# Reshaping a nanobody against a DUF4325 protein

The starting design was a 122-residue nanobody seated against a largely helical surface of its target, a DUF4325 domain-containing protein from Betaproteobacteria. All structures and binding outcomes here were predicted by computation, and none was measured.

Target sequence: MTTVMLAERAVGGRLLGSRPSAHAIRDLIEATLQAGDQVVLDFAGTDVTQSFIDELVGVLVLERGEDVLQSLVFRNCSPDTQTILHFVVSDRLDQLSQSRPVH

Starting nanobody: QVQLVESGGGVVQAGGSLRLSCAASGSISDNVMMAWYRQAPGNVRRLVAAIIVKNGRKNYEDSVRGRFTISRDNAENTVSLQMNSLKPEDTAIYYCNVIILFIGGLKYSSSWGQGTQVTVSS

Backbone model:
């Protein structure tokens, strides 16, 4: 299990709002999942934008399917971060269901 | 099981306003997010606005932020979407949905009403 401390990558130690920084973290996540490990995303002390969360997690859901969520652990999320996570993930899961027939 | 009924759609000129309403029948726990989705012709359905029932926190897609306001009526199991400064690109069928919140994951809700048409003419 690999833990990513997101505050270490935040602007001014707090803001996570950049798609390039999200992409870099997503590359680390993908490498860790390839190795068969789970990933812990620790949001302590951070503020996030919707675009950051979509690039970090939303794209993972679209590319790997809903099962990727079983390999991710979200820790220390503020109420605002939880709201954004639910928003982005719900939107992307719905998008997947529209591209694949439901049995 | 929760049944959802949308209302309030119609035809309006660009710059105008509409208020959509969604009535939920059945029991809704505090552990849900109530949401509005929209589907424009030829496009996939996308999440537009959501509210966490327990704490009232809201989120919006970027294109509607500042123009749309989601709100909940405590007494009536009703969520509303106030849409101001409407643009032709807001033309879509608008759907209401309920999403169950989990620690570490989300459940996808597939329960959709028939939707309410919003048409914004220029």
């Amino acid at each position: 299990m690999t833990t990513v401390m997101l505050a270490e990558r935040a602007v001014g130690g707090r803001l996570l709002g950049s798609r390039p920084s999200a992409h870099a973290i997503r590359d680390l996540i993908e490498a860790t999942l390839q190795a068969g490990d789970q990933v812990v995303l620790d949001f302590a002390g951070t503020d996030v934008t919707q675009s950051f969360i979509d690039e970090l997690v939303g794209v993972l859901v679209l590319e790997r399917g809903e099962d990727v969520l079983q390999s991710l652990v979200f820790r220390n999320c503020s109420p605002d971060t939880q709201t954004i996570l639910h928003f982005v993930v719900s939107d992307r899961l719905d998008q997947l269901s529209q591209s694949r027939p439901v049995h | 099981q929760v049944q959802l009924v949308e209302s309030g759609g119609g035809v309006v000129q660009a710059g105008g306003s509409l208020r959509l309403s969604c009535a939920a029948s059945g029991s809704i726990s505090d552990n849900v997010m109530m949401a509005w989705y929209r589907q424009a012709p030829g496009n996939v359905r996308r999440l537009v606005a959501a509210i966490i029932v327990k704490n009232g926190r809201k989120n919006y897609e970027d294109s509607v932020r500042g123009r749309f306001t989601i709100s909940r009526d405590n007494a009536e199991n009703t969520v509303s979407l106030q849409m101001n400064s409407l643009k032709p690109e807001d033309t879509a069928i608008y759907y209401c949905n309920v999403i169950i919140l989990f620690i570490g994951g989300l459940k996808y809700s597939s329960s959709w009403g028939q939707g309410t048409q919003v048409t914004v003419s220029s």

Numbering runs sequentially along each chain, and residues belong to the nanobody unless assigned to the target.

The framework supplied much of the interface. Arg45 and Arg46 formed salt bridges with target Asp94 and Asp91, respectively, while Leu47 joined Ala50 and Asn59 of CDR2 around target Phe87. Met33 of CDR1 and Leu101 of CDR3 lay against target His86, and Leu106 and Tyr108 reached target Val89 and Leu93. Each candidate was built on, and compared with, the best design so far, called the reference.

## 1. N59Q

Predicted binding with N59Q worsened, and the starting design remained the reference. Asn59 had hydrogen-bonded to target Gln50 while resting against target Phe87. Glutamine kept the amide, yet the nanobody could no longer be placed reliably, perhaps because the extra methylene carried that group too far.

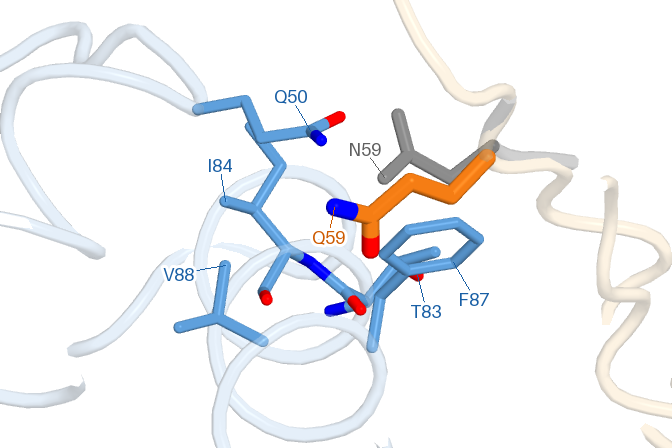
N59Q laid onto the earlier pose, with the old side chain gray, the new one orange and target residues, including Gln50 and Phe87, blue. These views use one predicted model apiece and draw its polar contacts as dashes; the description keeps to bonds found in a majority of the models.

## 2. N59S

Next came N59S, which hurt modelled binding and was dropped. No dependable pose emerged. Serine is polar but shorter, so it probably could not reach both target Gln50 and Phe87 as asparagine had.

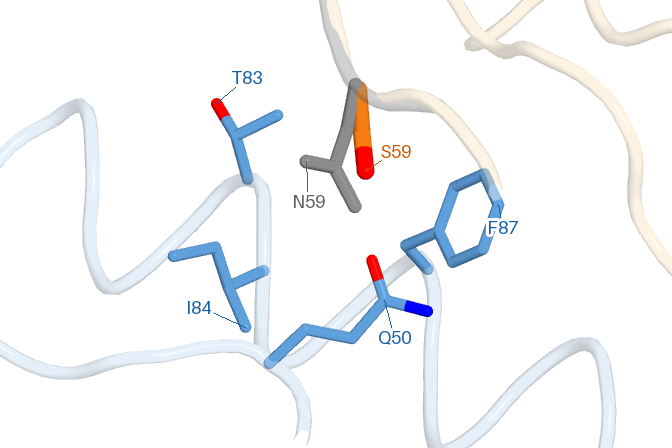
N59S laid onto the earlier pose beside target Gln50, Thr83, Ile84 and Phe87.

## 3. N55Y and I99Y

With N55Y and I99Y, computed binding improved over the reference, and both were carried forward. Asn55 had only grazed target Pro79, whereas Tyr55 lay against target Pro79 and Gln82 and hydrogen-bonded to the latter. Tyr99 likewise closed a loose approach to target Ser90.

Elsewhere, Met33 gained target Phe87 and Ile52 gained target His86, although Arg46 lost its packing against target Asp91. The larger rings plausibly filled gaps, but neither replacement could be credited alone.

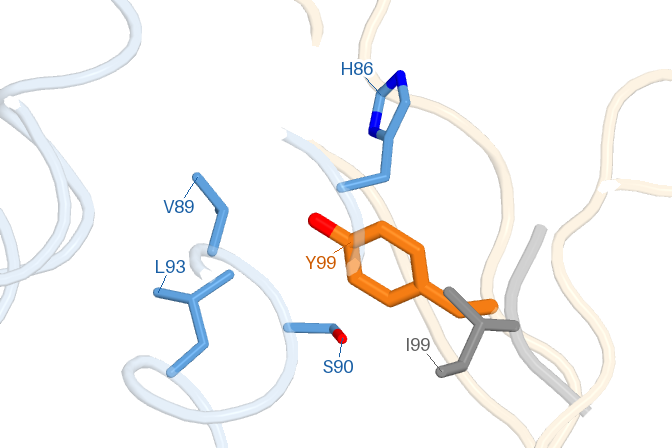
I99Y with target His86, Val89, Ser90 and Leu93.

## 4. Y108N

Once Y108N was introduced, binding was expected to increase, and this candidate became the reference. Tyr108 had rested on target Leu93, which the smaller asparagine hardly reached. The contacts did not explain the gain.

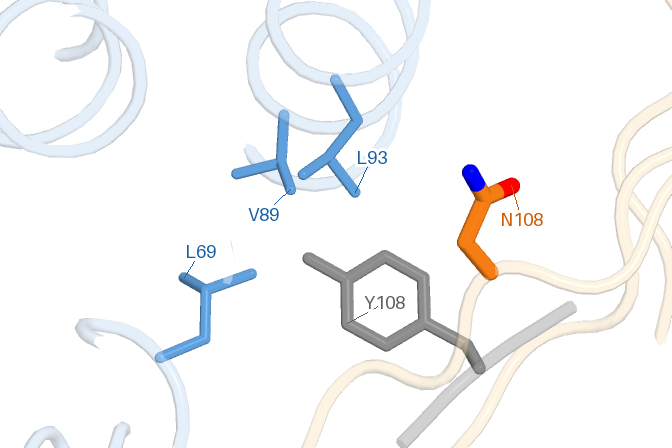
Y108N with target Leu69, Val89 and Leu93.

## 5. L101E

Predicted binding with L101E worsened sharply, so leucine stayed. Leu101 had sat against target His86, but glutamate only brushed it. Ile103 picked up target Phe74, while Met33, Tyr99 and Trp112 lost their packing with target Phe87, Ser90 and Asp94, respectively. A carboxylate is costly to shield from water, and accommodating it may have shifted the wider interface.

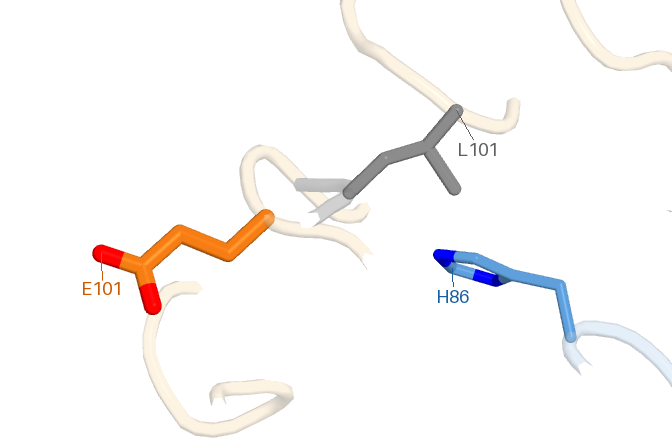
L101E beside target His86.

## 6. F102G and L106E

The pair F102G and L106E badly hurt modelled binding and was discarded. In the reference, Phe102 only skimmed target His86 and Leu106 no longer had a steady partner, so direct contacts hardly explained why the pose became uncertain. Glycine's flexibility or the added charge might have unsettled CDR3.

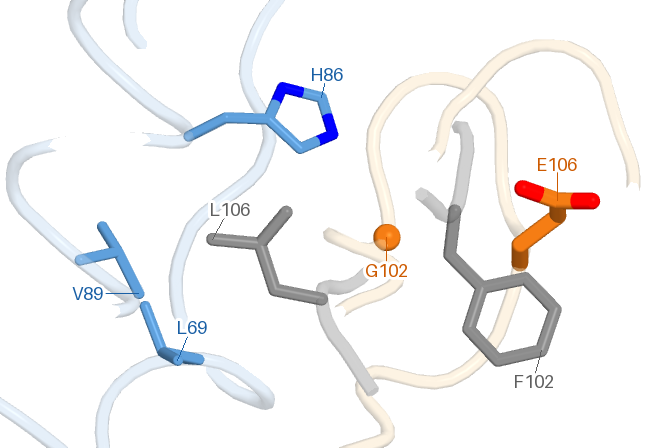
F102G and L106E with target Leu69, His86 and Val89.

## 7. I52F

With I52F, computed binding fell far below the reference, which was retained. Ile52 had fitted against target Thr83 and His86, and phenylalanine left no trustworthy arrangement. Both side chains are hydrophobic, so the ring's bulk or shape was the likely difficulty.

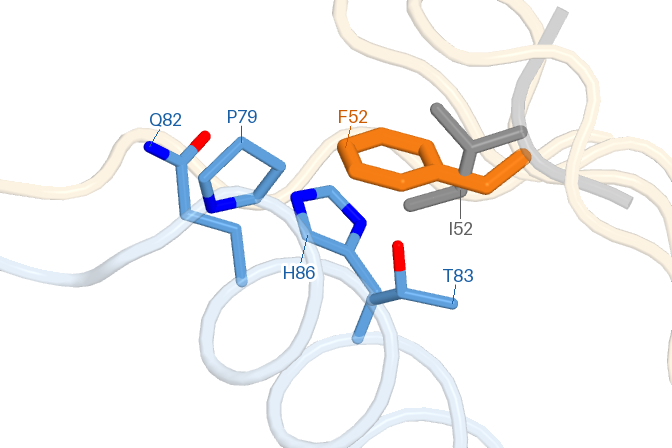
I52F with target Pro79, Gln82, Thr83 and His86.

## 8. I52R and N59R

Once I52R and N59R were combined, binding was expected to decrease greatly, and neither was kept. Long, charged side chains replaced the isoleucine at target Thr83 and His86 and the asparagine at target Gln50 and Phe87, leaving the complex poorly defined. Both positions had resisted milder changes, so either could have been responsible.

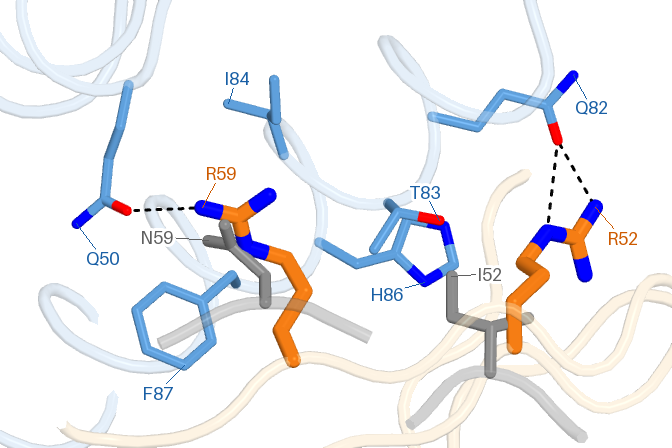
I52R and N59R with target Gln50, Thr83, His86 and Phe87.

## 9. L101F and N108D

Predicted binding with L101F and N108D was much worse, and the reference stood. The nanobody found no convincing position. Phenylalanine may have fitted poorly where leucine met target His86, or aspartate may have been unwelcome near the hydrophobic target Leu93, which Asn108 had grazed. The effects could not be separated.

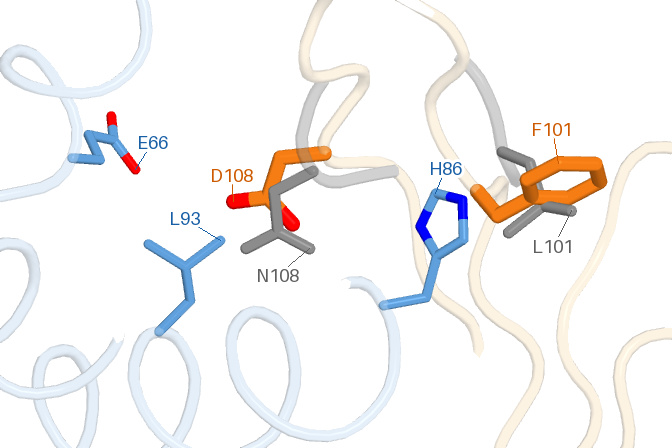
L101F and N108D with target Glu66, His86 and Leu93.

## 10. M33S, F102Q and N108L

Then came M33S, F102Q and N108L, which together severely hurt modelled binding and were set aside. Met33 had spanned target His86 and Phe87, whereas Phe102 and Asn108 made only glancing contacts. Losing methionine's long nonpolar chain was one plausible cause of the unreliable pose, though it was never tested alone.

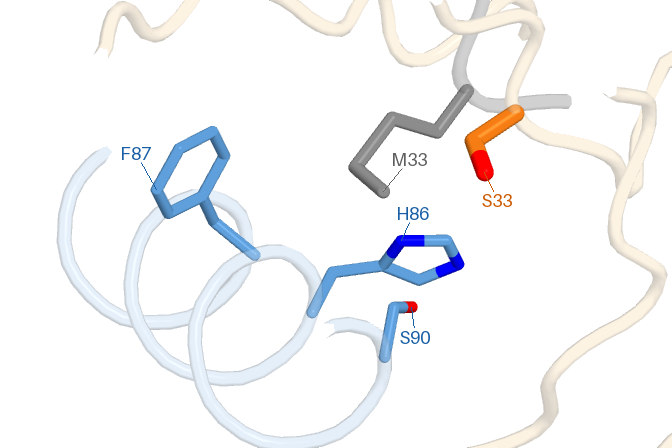
M33S with target His86, Phe87 and Ser90.

## 11. Y55F, F102P and L106M

With Y55F, F102P and L106M, computed binding deteriorated steeply, and the reference was unchanged. Position 55 lost the hydroxyl that presumably bonded to target Gln82, while proline constrained CDR3 near target His86 and removed a backbone donor. Leu106 had no persistent contact to lose. Without a credible pose, the cause remained open.

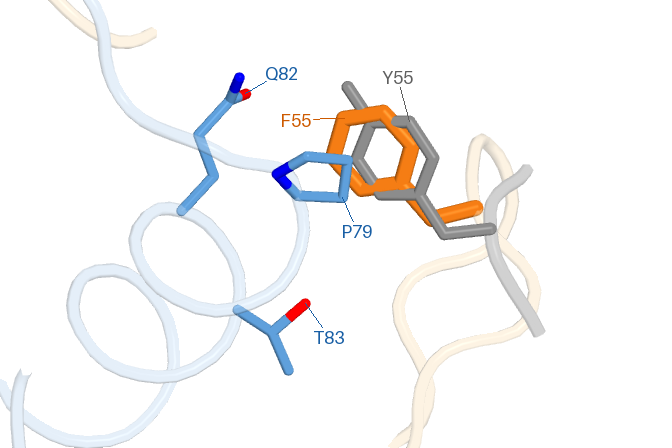
Y55F with target Pro79, Gln82 and Thr83.

## 12. R57I

Once R57I was made, binding was expected to drop far below the reference, and the candidate was rejected. Arg57 had formed a salt bridge with target Asp80 and leaned on target Thr83. Isoleucine offered these polar neighbours no side-chain hydrogen bond, which may be why the placement became uncertain.

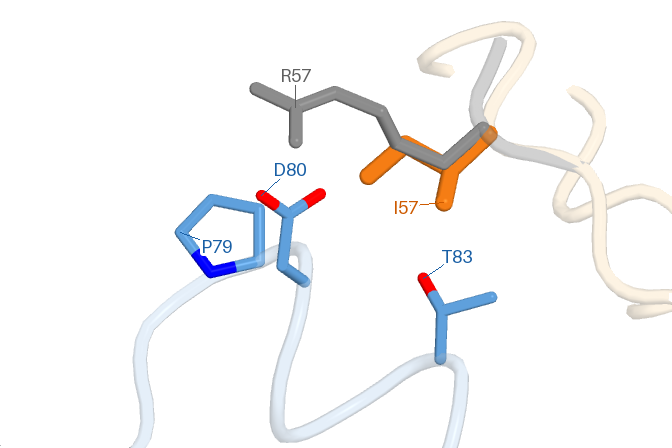
R57I laid onto the earlier pose beside target Pro79, Asp80 and Thr83.

## 13. G104N

Predicted binding with G104N improved, giving a new reference. Neither residue touched the target consistently, so the contacts offered no explanation. Replacing a flexible glycine may have steadied CDR3.

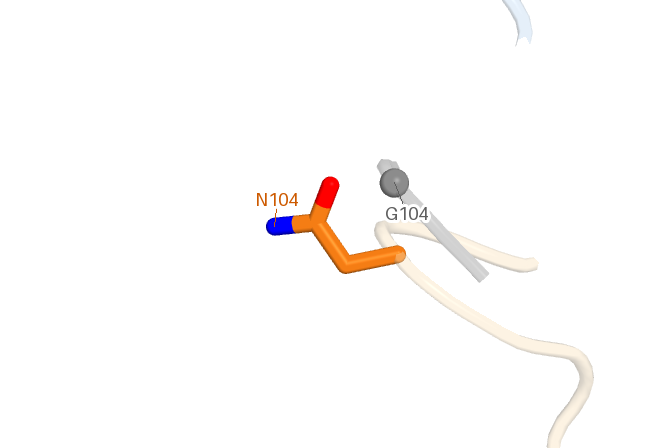
G104N, with no target residue close enough to be drawn.

## 14. R57T

The replacement R57T helped modelled binding and was kept. Threonine gave up the salt bridge to target Asp80, stayed against target Pro79, and hydrogen-bonded to target Thr83, where arginine had simply rested. Ile52 shifted from target His86 to target Gln82, and Tyr99 gained target His86.

The salt bridge was therefore dispensable. Threonine and isoleucine are both branched at the beta carbon, so their opposite outcomes suggested that a polar group mattered here, although the backgrounds also differed by G104N.

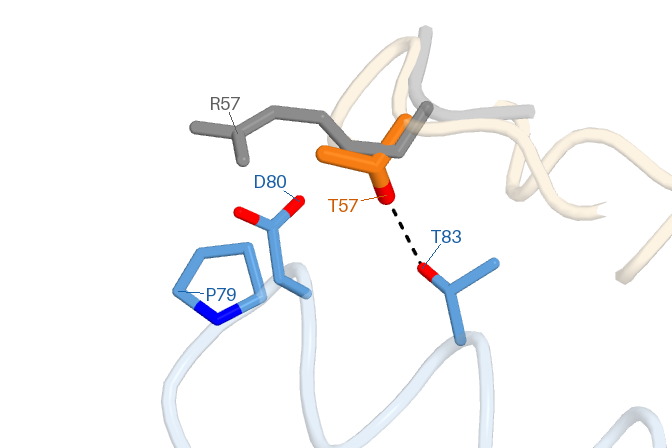
R57T with target Pro79, Asp80 and Thr83.

## 15. K58T, Y99A and L106Y

With K58T, Y99A and L106Y, computed binding rose above the reference, and all three were adopted. Where Leu106 had lacked a stable partner, Tyr106 settled against target Glu66, Leu69 and Leu93, a mixed surface suited to a ring with a polar tip. Ile103 also gained target Gln82, while position 58 still only skirted target Thr83.

In exchange, Ala99 surrendered tyrosine's contacts with target His86 and Ser90, and Tyr37 lost a hydrogen bond to the backbone of target Ser90. The new patch may have outweighed these losses, but no replacement was isolated.

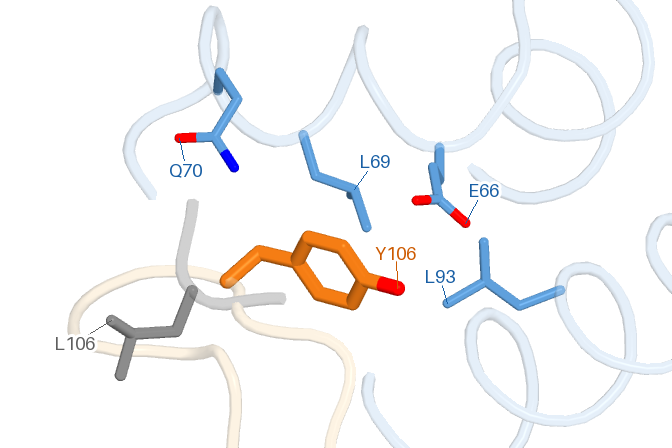
L106Y with target Glu66, Leu69, Gln70 and Leu93.

## 16. L101Y

Once L101Y was added, binding was expected to decrease, so leucine was retained. Tyr101 stayed against target His86 and added packing and a hydrogen bond with target Gln82, while Asn104 bonded to the backbone of target Phe74. However, Met33, Ile52 and Phe102 came away from target Phe87, Gln82 and Phe74, respectively. The larger ring apparently made its contacts at its neighbours' expense.

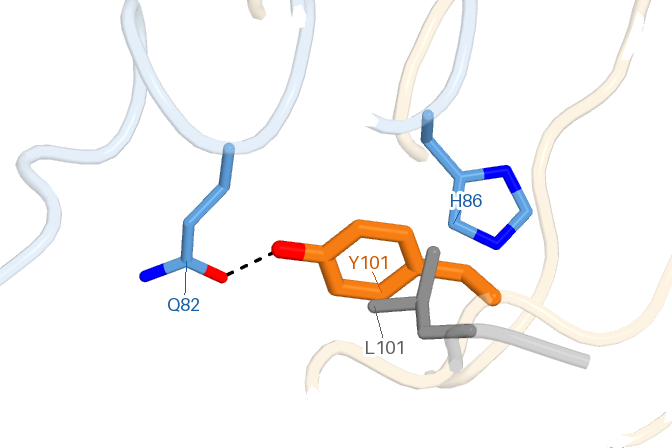
L101Y with target Gln82 and His86.

## The final design

Candidate 15 was the best overall, with a confidently modelled interface and far better predicted binding than the start. Its net replacements were N55Y, R57T, K58T, I99A, G104N, L106Y and Y108N.

Final nanobody: QVQLVESGGGVVQAGGSLRLSCAASGSISDNVMMAWYRQAPGNVRRLVAAIIVKYGTTNYEDSVRGRFTISRDNAENTVSLQMNSLKPEDTAIYYCNVAILFINGYKNSSSWGQGTQVTVSS

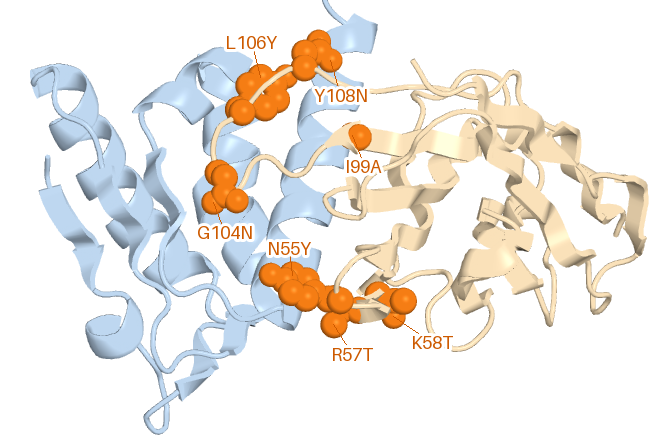
The final complex, with the target pale blue, the nanobody pale orange and side chains that differ from the start as orange spheres.

## What this target wants from a binder

The predictions favored close, largely nonpolar packing around target His86 and Phe87, supplied by Met33, Leu47, Ala50 and Leu101. In the final complex, Phe102 and Ile103 also covered target Phe74 and made backbone hydrogen bonds with target His86. Tyrosines at 55 and 106 extended the footprint toward target Pro79 and Leu69, though each arrived alongside other replacements.

Among polar contacts, the models preferred asparagine at 59 for target Gln50 and threonine at 57 for target Thr83. Framework Arg45, Arg46, Tyr37 and Trp112 held the acidic patch of target Asp91 and Asp94, and Arg65 bonded to target Gln50, but none of these was varied.

The predictions argued against phenylalanine at 52, isoleucine at 57, a longer or shorter side chain at 59, and glutamate or an aromatic ring at 101. Every candidate lacking Phe102 also fared much worse, although always with other changes present. Overall, they favored side chains that added contact while preserving the packing around target His86 and Phe87.